Substitutions in an Antibody Fv Against Thioredoxin

The surface that this antibody Fv covered on Beijerinckia thioredoxin consisted mostly of loops, with an exposed tryptophan next to the active-site cysteines and several acidic side chains nearby. All structures and outcomes described here were computed, and none came from an assay.

Target sequence: MPSLKVTDATFARAVIDAGLPVFVDFWADWCGPCHAVAPLLEDLADELQGRVIVAKLNIDENPDTTALQDIHSVPTFKIFKNGELAAQDIGAYTKDALRAWILETIA

Starting Fv: VH: EVQLVESGGGLVQPGKSLKLSCEASGFTFSSDPMHWVRQAPGRGLESVAYISSDGKVAKYADAVKGRFTVSRDNAKNLLFLQMNILKSEDTAMYYCARNDGDKMYWGQGTMVTVSS VL: DIQMTQSPSSLPASLGDRVTINCQASQDIRNELNWYQQKPGKAPKLLIYYASILADGVPSRFSGSGSGRDSSFTISSLESEDIGSYYCQQMAQALGTFGPGTKLEIK

The two are predicted to dock like this:
Amino acid sequence: MPSLKVTDATFARAVIDAGLPVFVDFWADWCGPCHAVAPLLEDLADELQGRVIVAKLNIDENPDTTALQDIHSVPTFKIFKNGELAAQDIGAYTKDALRAWILETIA
Amino acid sequence: EVQLVESGGGLVQPGKSLKLSCEASGFTFSSDPMHWVRQAPGRGLESVAYISSDGKVAKYADAVKGRFTVSRDNAKNLLFLQMNILKSEDTAMYYCARNDGDKMYWGQGTMVTVSS
Amino acid sequence: DIQMTQSPSSLPASLGDRVTINCQASQDIRNELNWYQQKPGKAPKLLIYYASILADGVPSRFSGSGSGRDSSFTISSLESEDIGSYYCQQMAQALGTFGPGTKLEIK
């Protein structure tokens, strides 16, 4: 299952009201590390299907959510459980580190 | 080899319009965001405009908002800057720049002189 | 909008000197910073990206460091071809703003 595109219009339904934990990648087109991590996140979306939803939100296209989520740098990763922020981290990681972090957070 | 070739500069009167072009080659143009950066004679570098790789997002320096429009034609590897309501303070060398995600690559520039 | 400052604005130095130029951002930009050399009548030449990584073909006498709001650029032993202007640029936003520049002169 590929990652889910999320927007200002869909954030509440897709992330807050989701039936599974949601990992959100806040990214921008101008962000080199965002592009380096993107294929790793697509792999994780497939591998963790049914356990976590991997979502992506472009901060330049979605200013309202970006402001409400207090995003000041990219990439920023947040994990939501039952509509509440469960963890956040800033920066890029290896696929194994991201997998471990996600699985630990949603456990 | 990355090449960026600007054109369309020249002498123009205040209040008039001018359209700059930048022809790109040596990379996948549609994959990279692009920039316009200017430098007034004897002055420092100033970012003017940004456009995302797919053309959906554009950002502008405050000094040019509402007057300048950046656009791109990914099928033709062209970047454009439409400059309306030109002012004397817009006089500068205008550079086309590519952001590959890590590094910036620059053209040689095209000179715009706004003078009555 | 991230404002960049640079010091000194002018730097007379002798051949062989160790030269340092400082750059400061109005907010945290992590390592998202480039350094450029510009010769009169020429486009800027990238020297350093991500604050510390030398661009291809740049001599090892050039180096950069820094993170957060403060970054520095060093020439370990000044050579005559190093005359020119030097600019920092933040890369933490879609519009990367520049420092005002440092004019390096051989005295």

Binder residues are marked HC for the heavy chain or LC for the light chain, and residues with neither mark belong to the target. Numbering is sequential along each chain. At the start, HC Pro33, HC Tyr50 and LC Ala94 surrounded target Trp30, while CDR-H2 ran past Asp29, Asp60 and Glu61. Each trial modified the current lead, the best design up to that point.

The first trial, with lysine in place of HC Tyr50 and phenylalanine in place of LC Met91, was predicted to come out far behind the starting design. The tyrosine had rested against target Trp30, which the methionine only grazed, and the variant could not be placed reliably. Exchanging an aromatic ring for a charge beside the indole may have been costly, although the phenylalanine could also have crowded it.

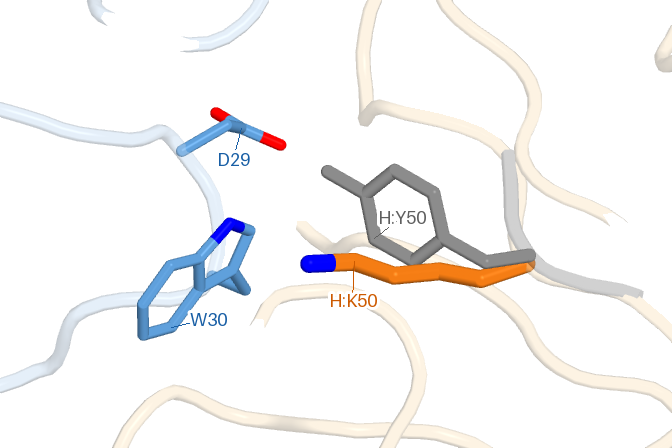
Lysine (orange) in place of HC Tyr50 (gray), overlaid on the earlier pose, with target Asp29 and Trp30 in blue. Here and below, any dashes link polar atoms that lie close in one sampled model; the description keeps to bonds found in a majority of the models.

Introducing tryptophan in place of HC Ser53 and valine in place of LC Ala94 sharply lowered the predicted affinity. The serine had hydrogen-bonded to target Asp29, and the alanine had lain against Trp30. No dependable binding mode remained. Both substitutions added bulk at close contacts, and the tryptophan also removed a hydroxyl well suited to a carboxylate.

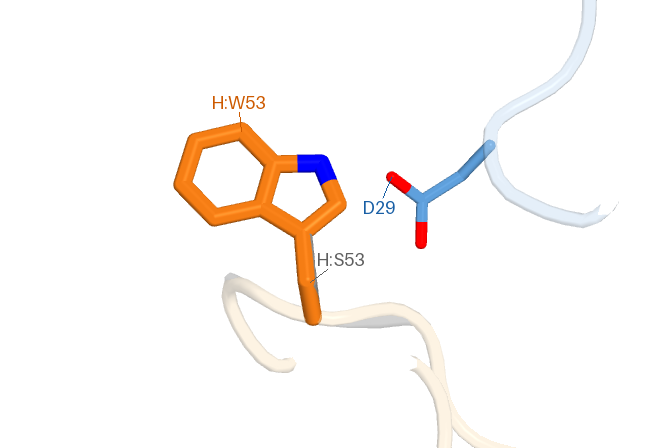
Tryptophan in place of HC Ser53, overlaid on the earlier pose beside target Asp29.

What phenylalanine in place of HC Pro33 and valine in place of HC Asp102 did to predicted binding was reduce it greatly. The proline had touched target Trp30, whereas the aspartate scarcely reached Gly32. A large ring might not have fitted the proline's space, but the variant's position was too uncertain to show this.

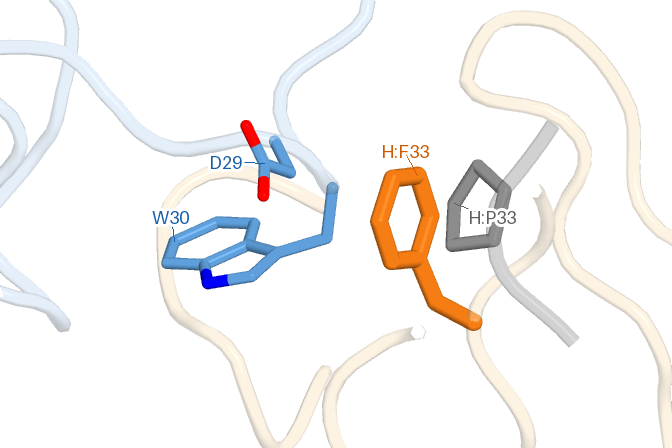
Phenylalanine in place of HC Pro33, with target Asp29 and Trp30.

With glutamine in place of HC Asn99 and proline in place of LC Ala94, the binder's modelled hold was stronger. The asparagine had only brushed target Trp30, but glutamine, one methylene longer, hydrogen-bonded to its backbone. Proline kept the alanine's contact with Trp30. Elsewhere, LC Glu32 settled against target Pro33, and HC Gly101 lost its backbone hydrogen bond to Gly32. Glutamine's reach was a plausible but unisolated cause, and both substitutions entered the current lead.

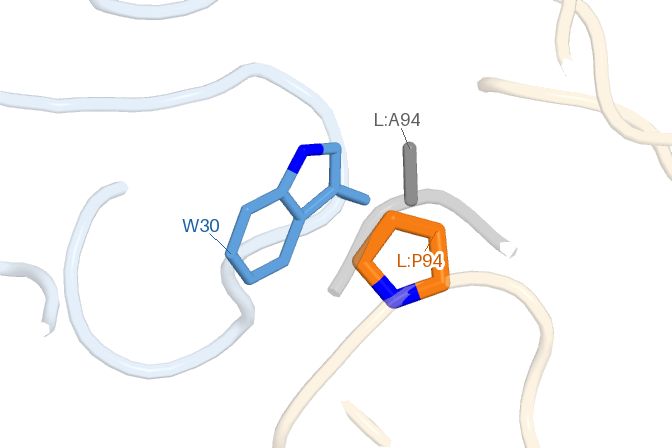
Proline in place of LC Ala94, with target Trp30.

A trial of isoleucine in place of HC Ser52 and serine in place of HC Asp102 was predicted to fall far behind the current lead. HC Ser52 had sat against target Asp29, and HC Asp102 had skimmed Gly32 and Pro33. The variant found no convincing position, perhaps because a branched hydrocarbon made a poor neighbor for Asp29, or because the binder's aspartate mattered more than its contacts suggested.

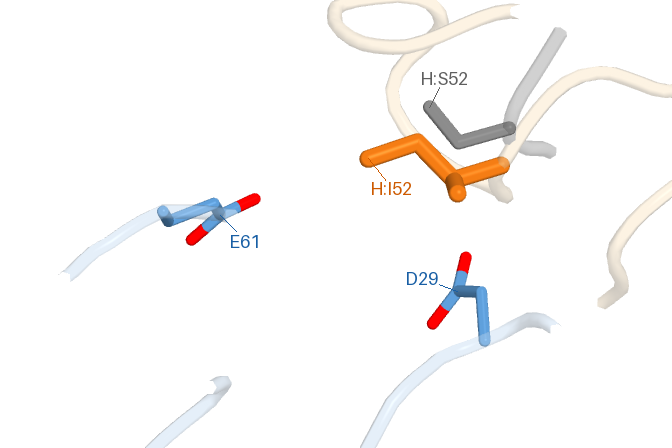
Isoleucine in place of HC Ser52, with target Asp29 and Glu61.

Putting isoleucine in place of HC Val57 and aspartate in place of LC Arg30 greatly lowered the computed affinity. The valine had leaned on target Asp60, and the arginine had hydrogen-bonded to the backbone of Val74. New contacts could not be assigned with confidence. Aspartate lacked both the length and the donor groups of arginine, which may have released that edge of the site.

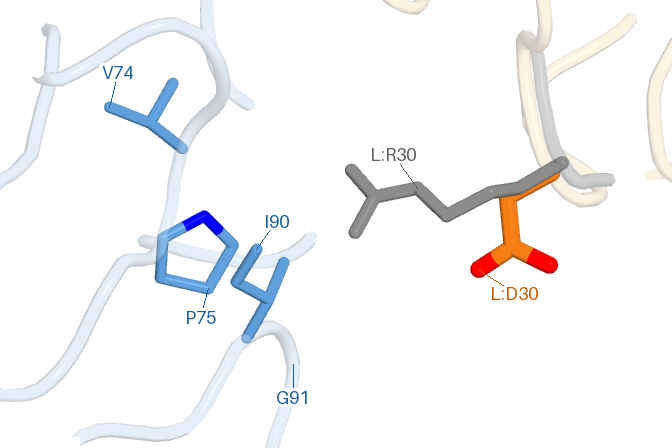
Aspartate in place of LC Arg30, overlaid on the earlier pose near target Val74, Pro75 and Ile90.

The predicted effect of tyrosine in place of LC Arg30 and arginine in place of LC Ala92 was a large loss of binding. The original arginine had bonded to the target backbone at Val74, while the alanine hardly met Trp30. No trustworthy complex emerged, so an arginine on a neighboring loop apparently offered no rescue.

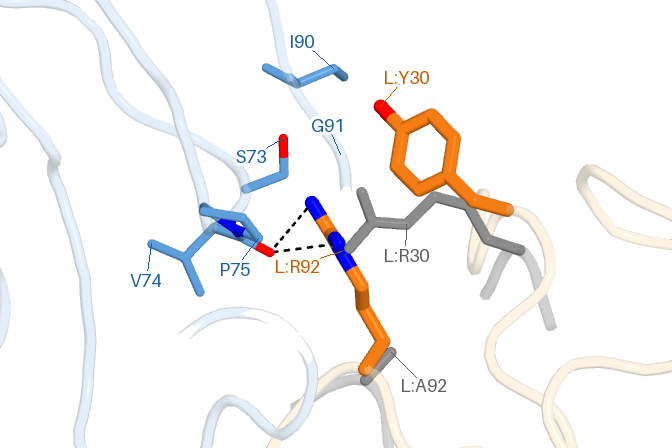
Tyrosine in place of LC Arg30 and arginine in place of LC Ala92, with target Ser73, Val74, Pro75 and Ile90.

In the variant with tryptophan in place of HC Tyr50 and aspartate in place of HC Val57, the modelled hold was far weaker. The old residues had fitted against target Trp30 and Asp60, respectively, and the new pair left the binding mode unresolved. The larger ring may have crowded Trp30, and the added carboxylate may have repelled Asp60.

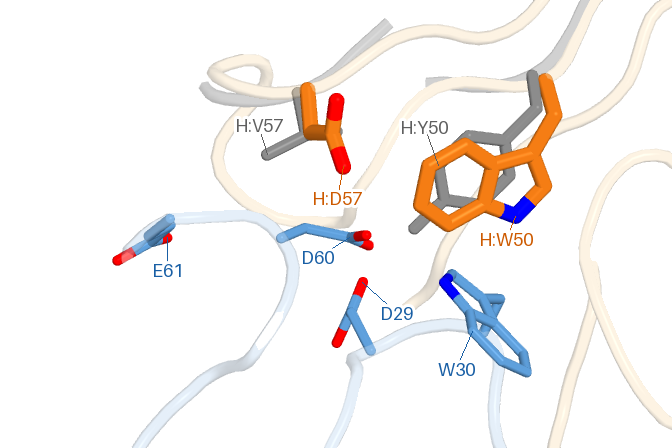
Tryptophan in place of HC Tyr50 and aspartate in place of HC Val57, overlaid on the earlier pose near target Trp30 and Asp60.

With leucine in place of HC Lys59 and alanine in place of LC Pro94, the design came out behind the current lead in the prediction. The lysine had formed a salt bridge with target Asp60, and the proline had touched Trp30. The Fv now adopted a different pose, with leucine against Glu104 and alanine against Ala100. Losing the positive charge may have removed an anchor for the original orientation.

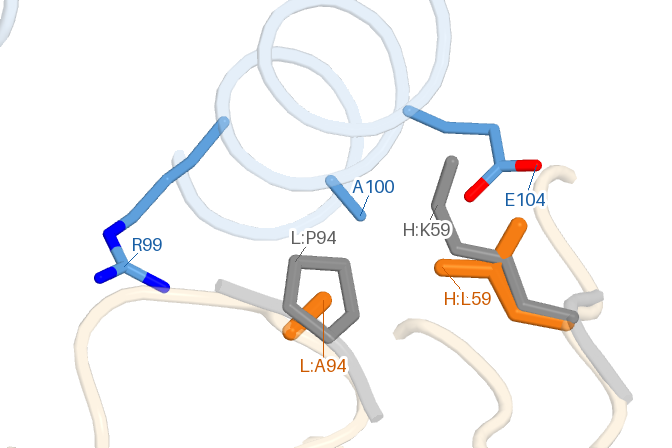
Leucine in place of HC Lys59 and alanine in place of LC Pro94, with the old binder overlaid on the new pose near target Ala100 and Glu104.

Introducing isoleucine in place of HC Gln99 and arginine in place of LC Gln93 cut the predicted affinity severely. HC Gln99 had hydrogen-bonded to the backbone of target Trp30, a residue that LC Gln93 merely grazed. Isoleucine's side chain could not make that bond, a likely liability, although the variant had no reliable placement and the arginine could have contributed.

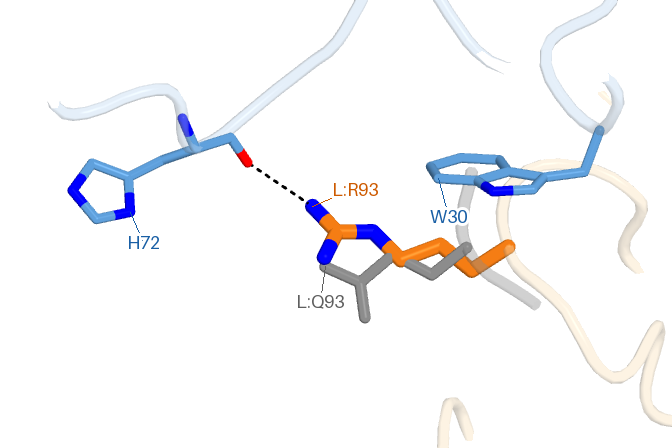
Arginine in place of LC Gln93, with target Trp30 and His72.

What aspartate in place of HC Ser31 and glutamine in place of LC Glu32 did to computed binding was improve it. Neither residue at HC position 31 made a steady target contact. The glutamine lay against target Pro33 as the glutamate had, and HC Asp102 now rested on Gly32. A neutral amide may have suited the nonpolar proline better than a charge, but the contacts did not establish the cause. Both substitutions were carried forward.

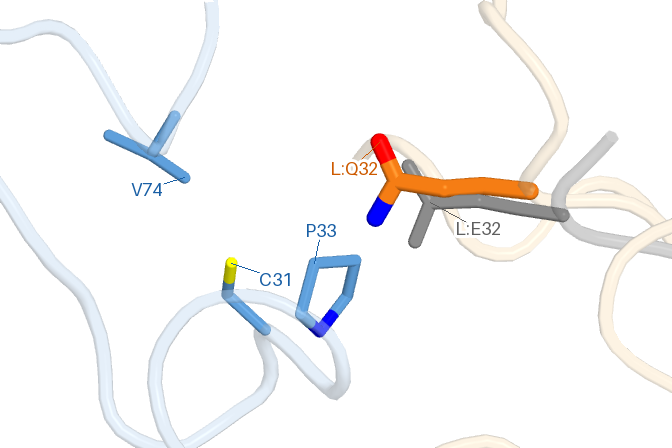
Glutamine in place of LC Glu32, with target Cys31, Pro33 and Val74.

With serine in place of HC Pro33 and phenylalanine in place of LC Arg30, the predicted hold was weaker. The proline's contact with target Asp29 dwindled to a light touch on Asp29 and Trp30. The arginine had hydrogen-bonded to Ser73 and the Pro75 backbone while lying along Pro75 and Ile90. Phenylalanine kept only the Ile90 contact, suggesting that a nonpolar ring did just part of the arginine's job.

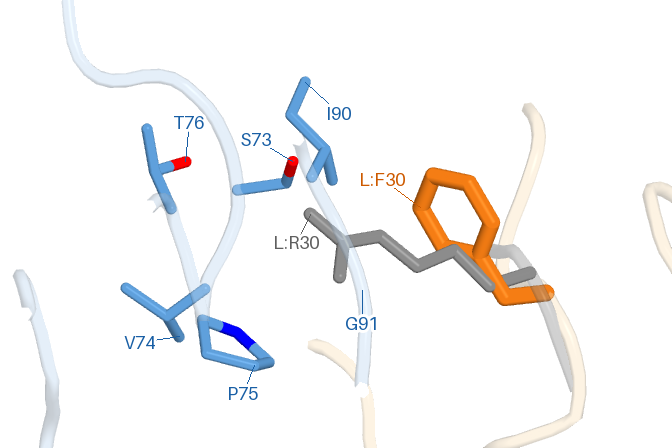
Phenylalanine in place of LC Arg30, with target Ser73, Pro75 and Ile90.

A trial of leucine in place of HC Gly101 and glutamate in place of LC Gln93 was predicted to trail the current lead. Glycine had scarcely met target Gly32, whereas leucine reached His35, and glutamate brushed Trp30 just as glutamine had. These contacts did not explain the loss. Reduced loop flexibility or extra negative charge near an acidic surface might have been responsible.

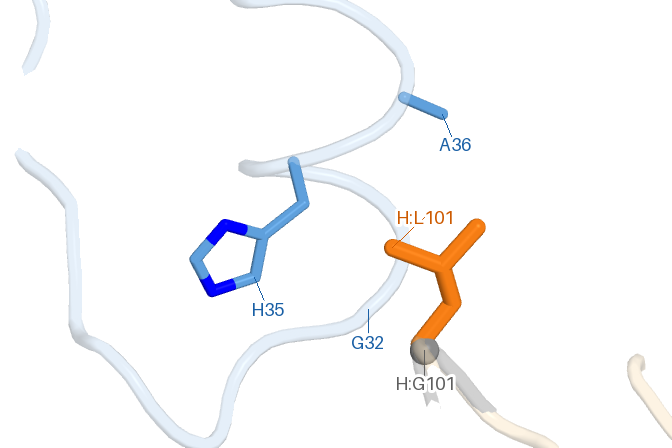
Leucine in place of HC Gly101, with target Gly32, His35 and Ala36.

Introducing arginine in place of HC Lys59 and alanine in place of LC Pro94 raised the predicted affinity. By this stage the lysine made only slight contact with target Asp60, and arginine formed a salt bridge there. Alanine preserved the contact with Trp30, while HC Lys56 came near the like-charged target Lys5. The same alanine had accompanied a loss when paired with leucine, which suggested that charge at HC position 59 mattered. This variant became the current lead.

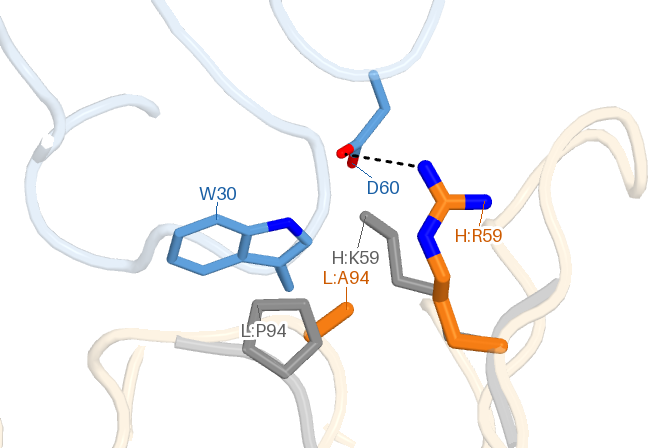
Arginine in place of HC Lys59 and alanine in place of LC Pro94, with target Trp30 and Asp60.

The computed effect of arginine in place of HC Lys56 and threonine in place of HC Asp102 was to reduce binding greatly. Arginine gained a salt bridge to target Glu61 but stayed close to Lys5. Threonine only skimmed Gly32 and Pro33, where aspartate had rested firmly on Gly32. The loosened CDR-H3 contact may have outweighed the new ion pair, though neither substitution was tried alone.

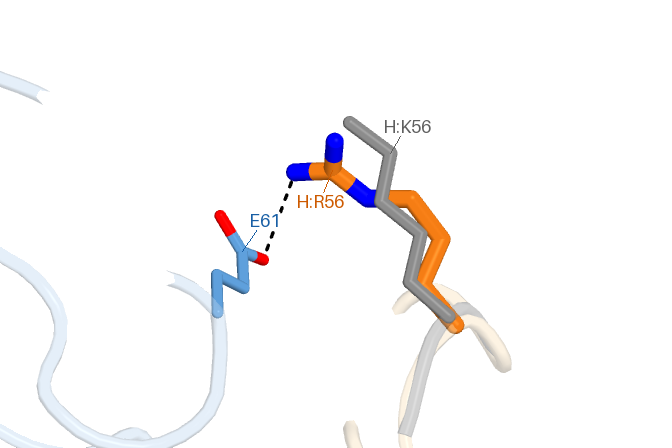
Arginine in place of HC Lys56, with target Glu61.

In the variant with phenylalanine in place of both HC Tyr50 and LC Tyr50, the modelled hold was much weaker. The HC ring still lay against target Trp30 and the LC ring against target Pro33, so the contacts offered no explanation. Because only the hydroxyls had been removed, at least one presumably mattered, perhaps by supporting a loop's shape.

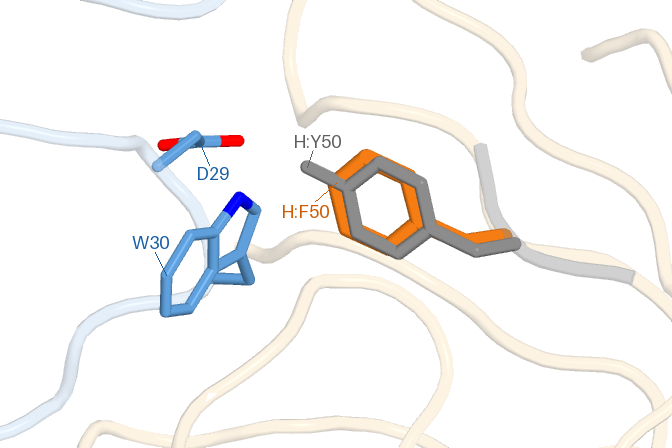
Phenylalanine in place of HC Tyr50, with target Asp29 and Trp30.

With lysine in place of HC Arg59 and glycine in place of LC Ala92, the design was predicted to come out about level with the current lead. The salt bridge to target Asp60 faded to a slight contact, and glycine grazed Trp30 as alanine had. Unless glycine compensated, the bridge itself was worth little, which cautioned against crediting arginine alone for the earlier gain. Neither substitution was kept.

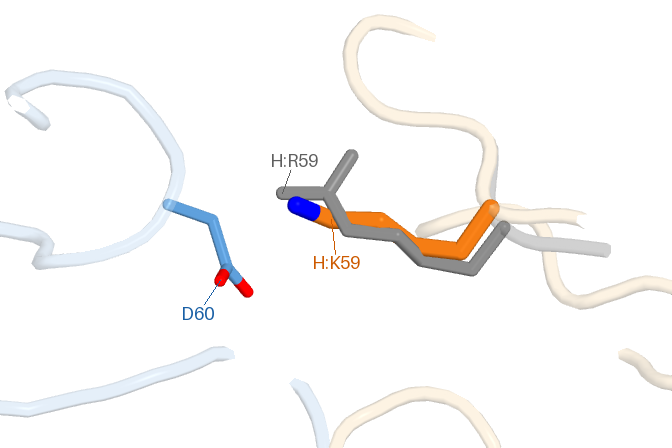
Lysine in place of HC Arg59, with target Asp60.

The best design overall carried aspartate in place of HC Ser31, arginine in place of HC Lys59, glutamine in place of HC Asn99 and glutamine in place of LC Glu32, with LC Ala94 restored. It was predicted to bind far better than the starting Fv, through a confidently modelled interface.

Final Fv: VH: EVQLVESGGGLVQPGKSLKLSCEASGFTFSDDPMHWVRQAPGRGLESVAYISSDGKVARYADAVKGRFTVSRDNAKNLLFLQMNILKSEDTAMYYCARQDGDKMYWGQGTMVTVSS VL: DIQMTQSPSSLPASLGDRVTINCQASQDIRNQLNWYQQKPGKAPKLLIYYASILADGVPSRFSGSGSGRDSSFTISSLESEDIGSYYCQQMAQALGTFGPGTKLEIK

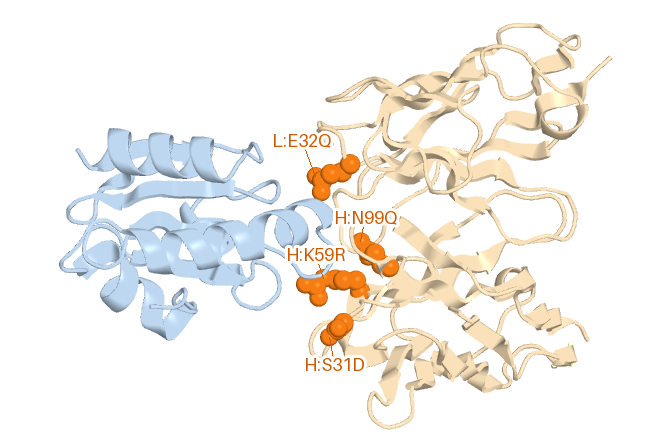
The final complex, with the target pale blue, the binder pale orange and side chains that differ from the start as orange spheres.

The predictions favored a binder that enclosed target Trp30 with tyrosine at HC 50, a compact alanine or proline at LC 94, and a glutamine at HC 99 long enough to reach the backbone. Along the acidic patch they favored proline at HC 33 and small serines at HC 52 and HC 53 against Asp29, with valine at HC 57 and either arginine or lysine at HC 59 facing Asp60. Target Gly32 and Pro33 were best served by HC Asp102, LC Gln32 and LC Tyr50, while LC Arg30 supplied both hydrogen bonds and nonpolar contact around Ser73, Pro75 and Ile90.

The predictions disfavored added bulk against Asp29, a lysine or larger ring at HC 50, removal of both tyrosine hydroxyls, a nonpolar residue at HC 59 or HC 99, and every replacement tried for LC Arg30 or HC Asp102. Since substitutions came in pairs, these preferences remained inferences about individual positions. New contacts at the rim, with His35 or Glu61, were not enough to improve predicted binding.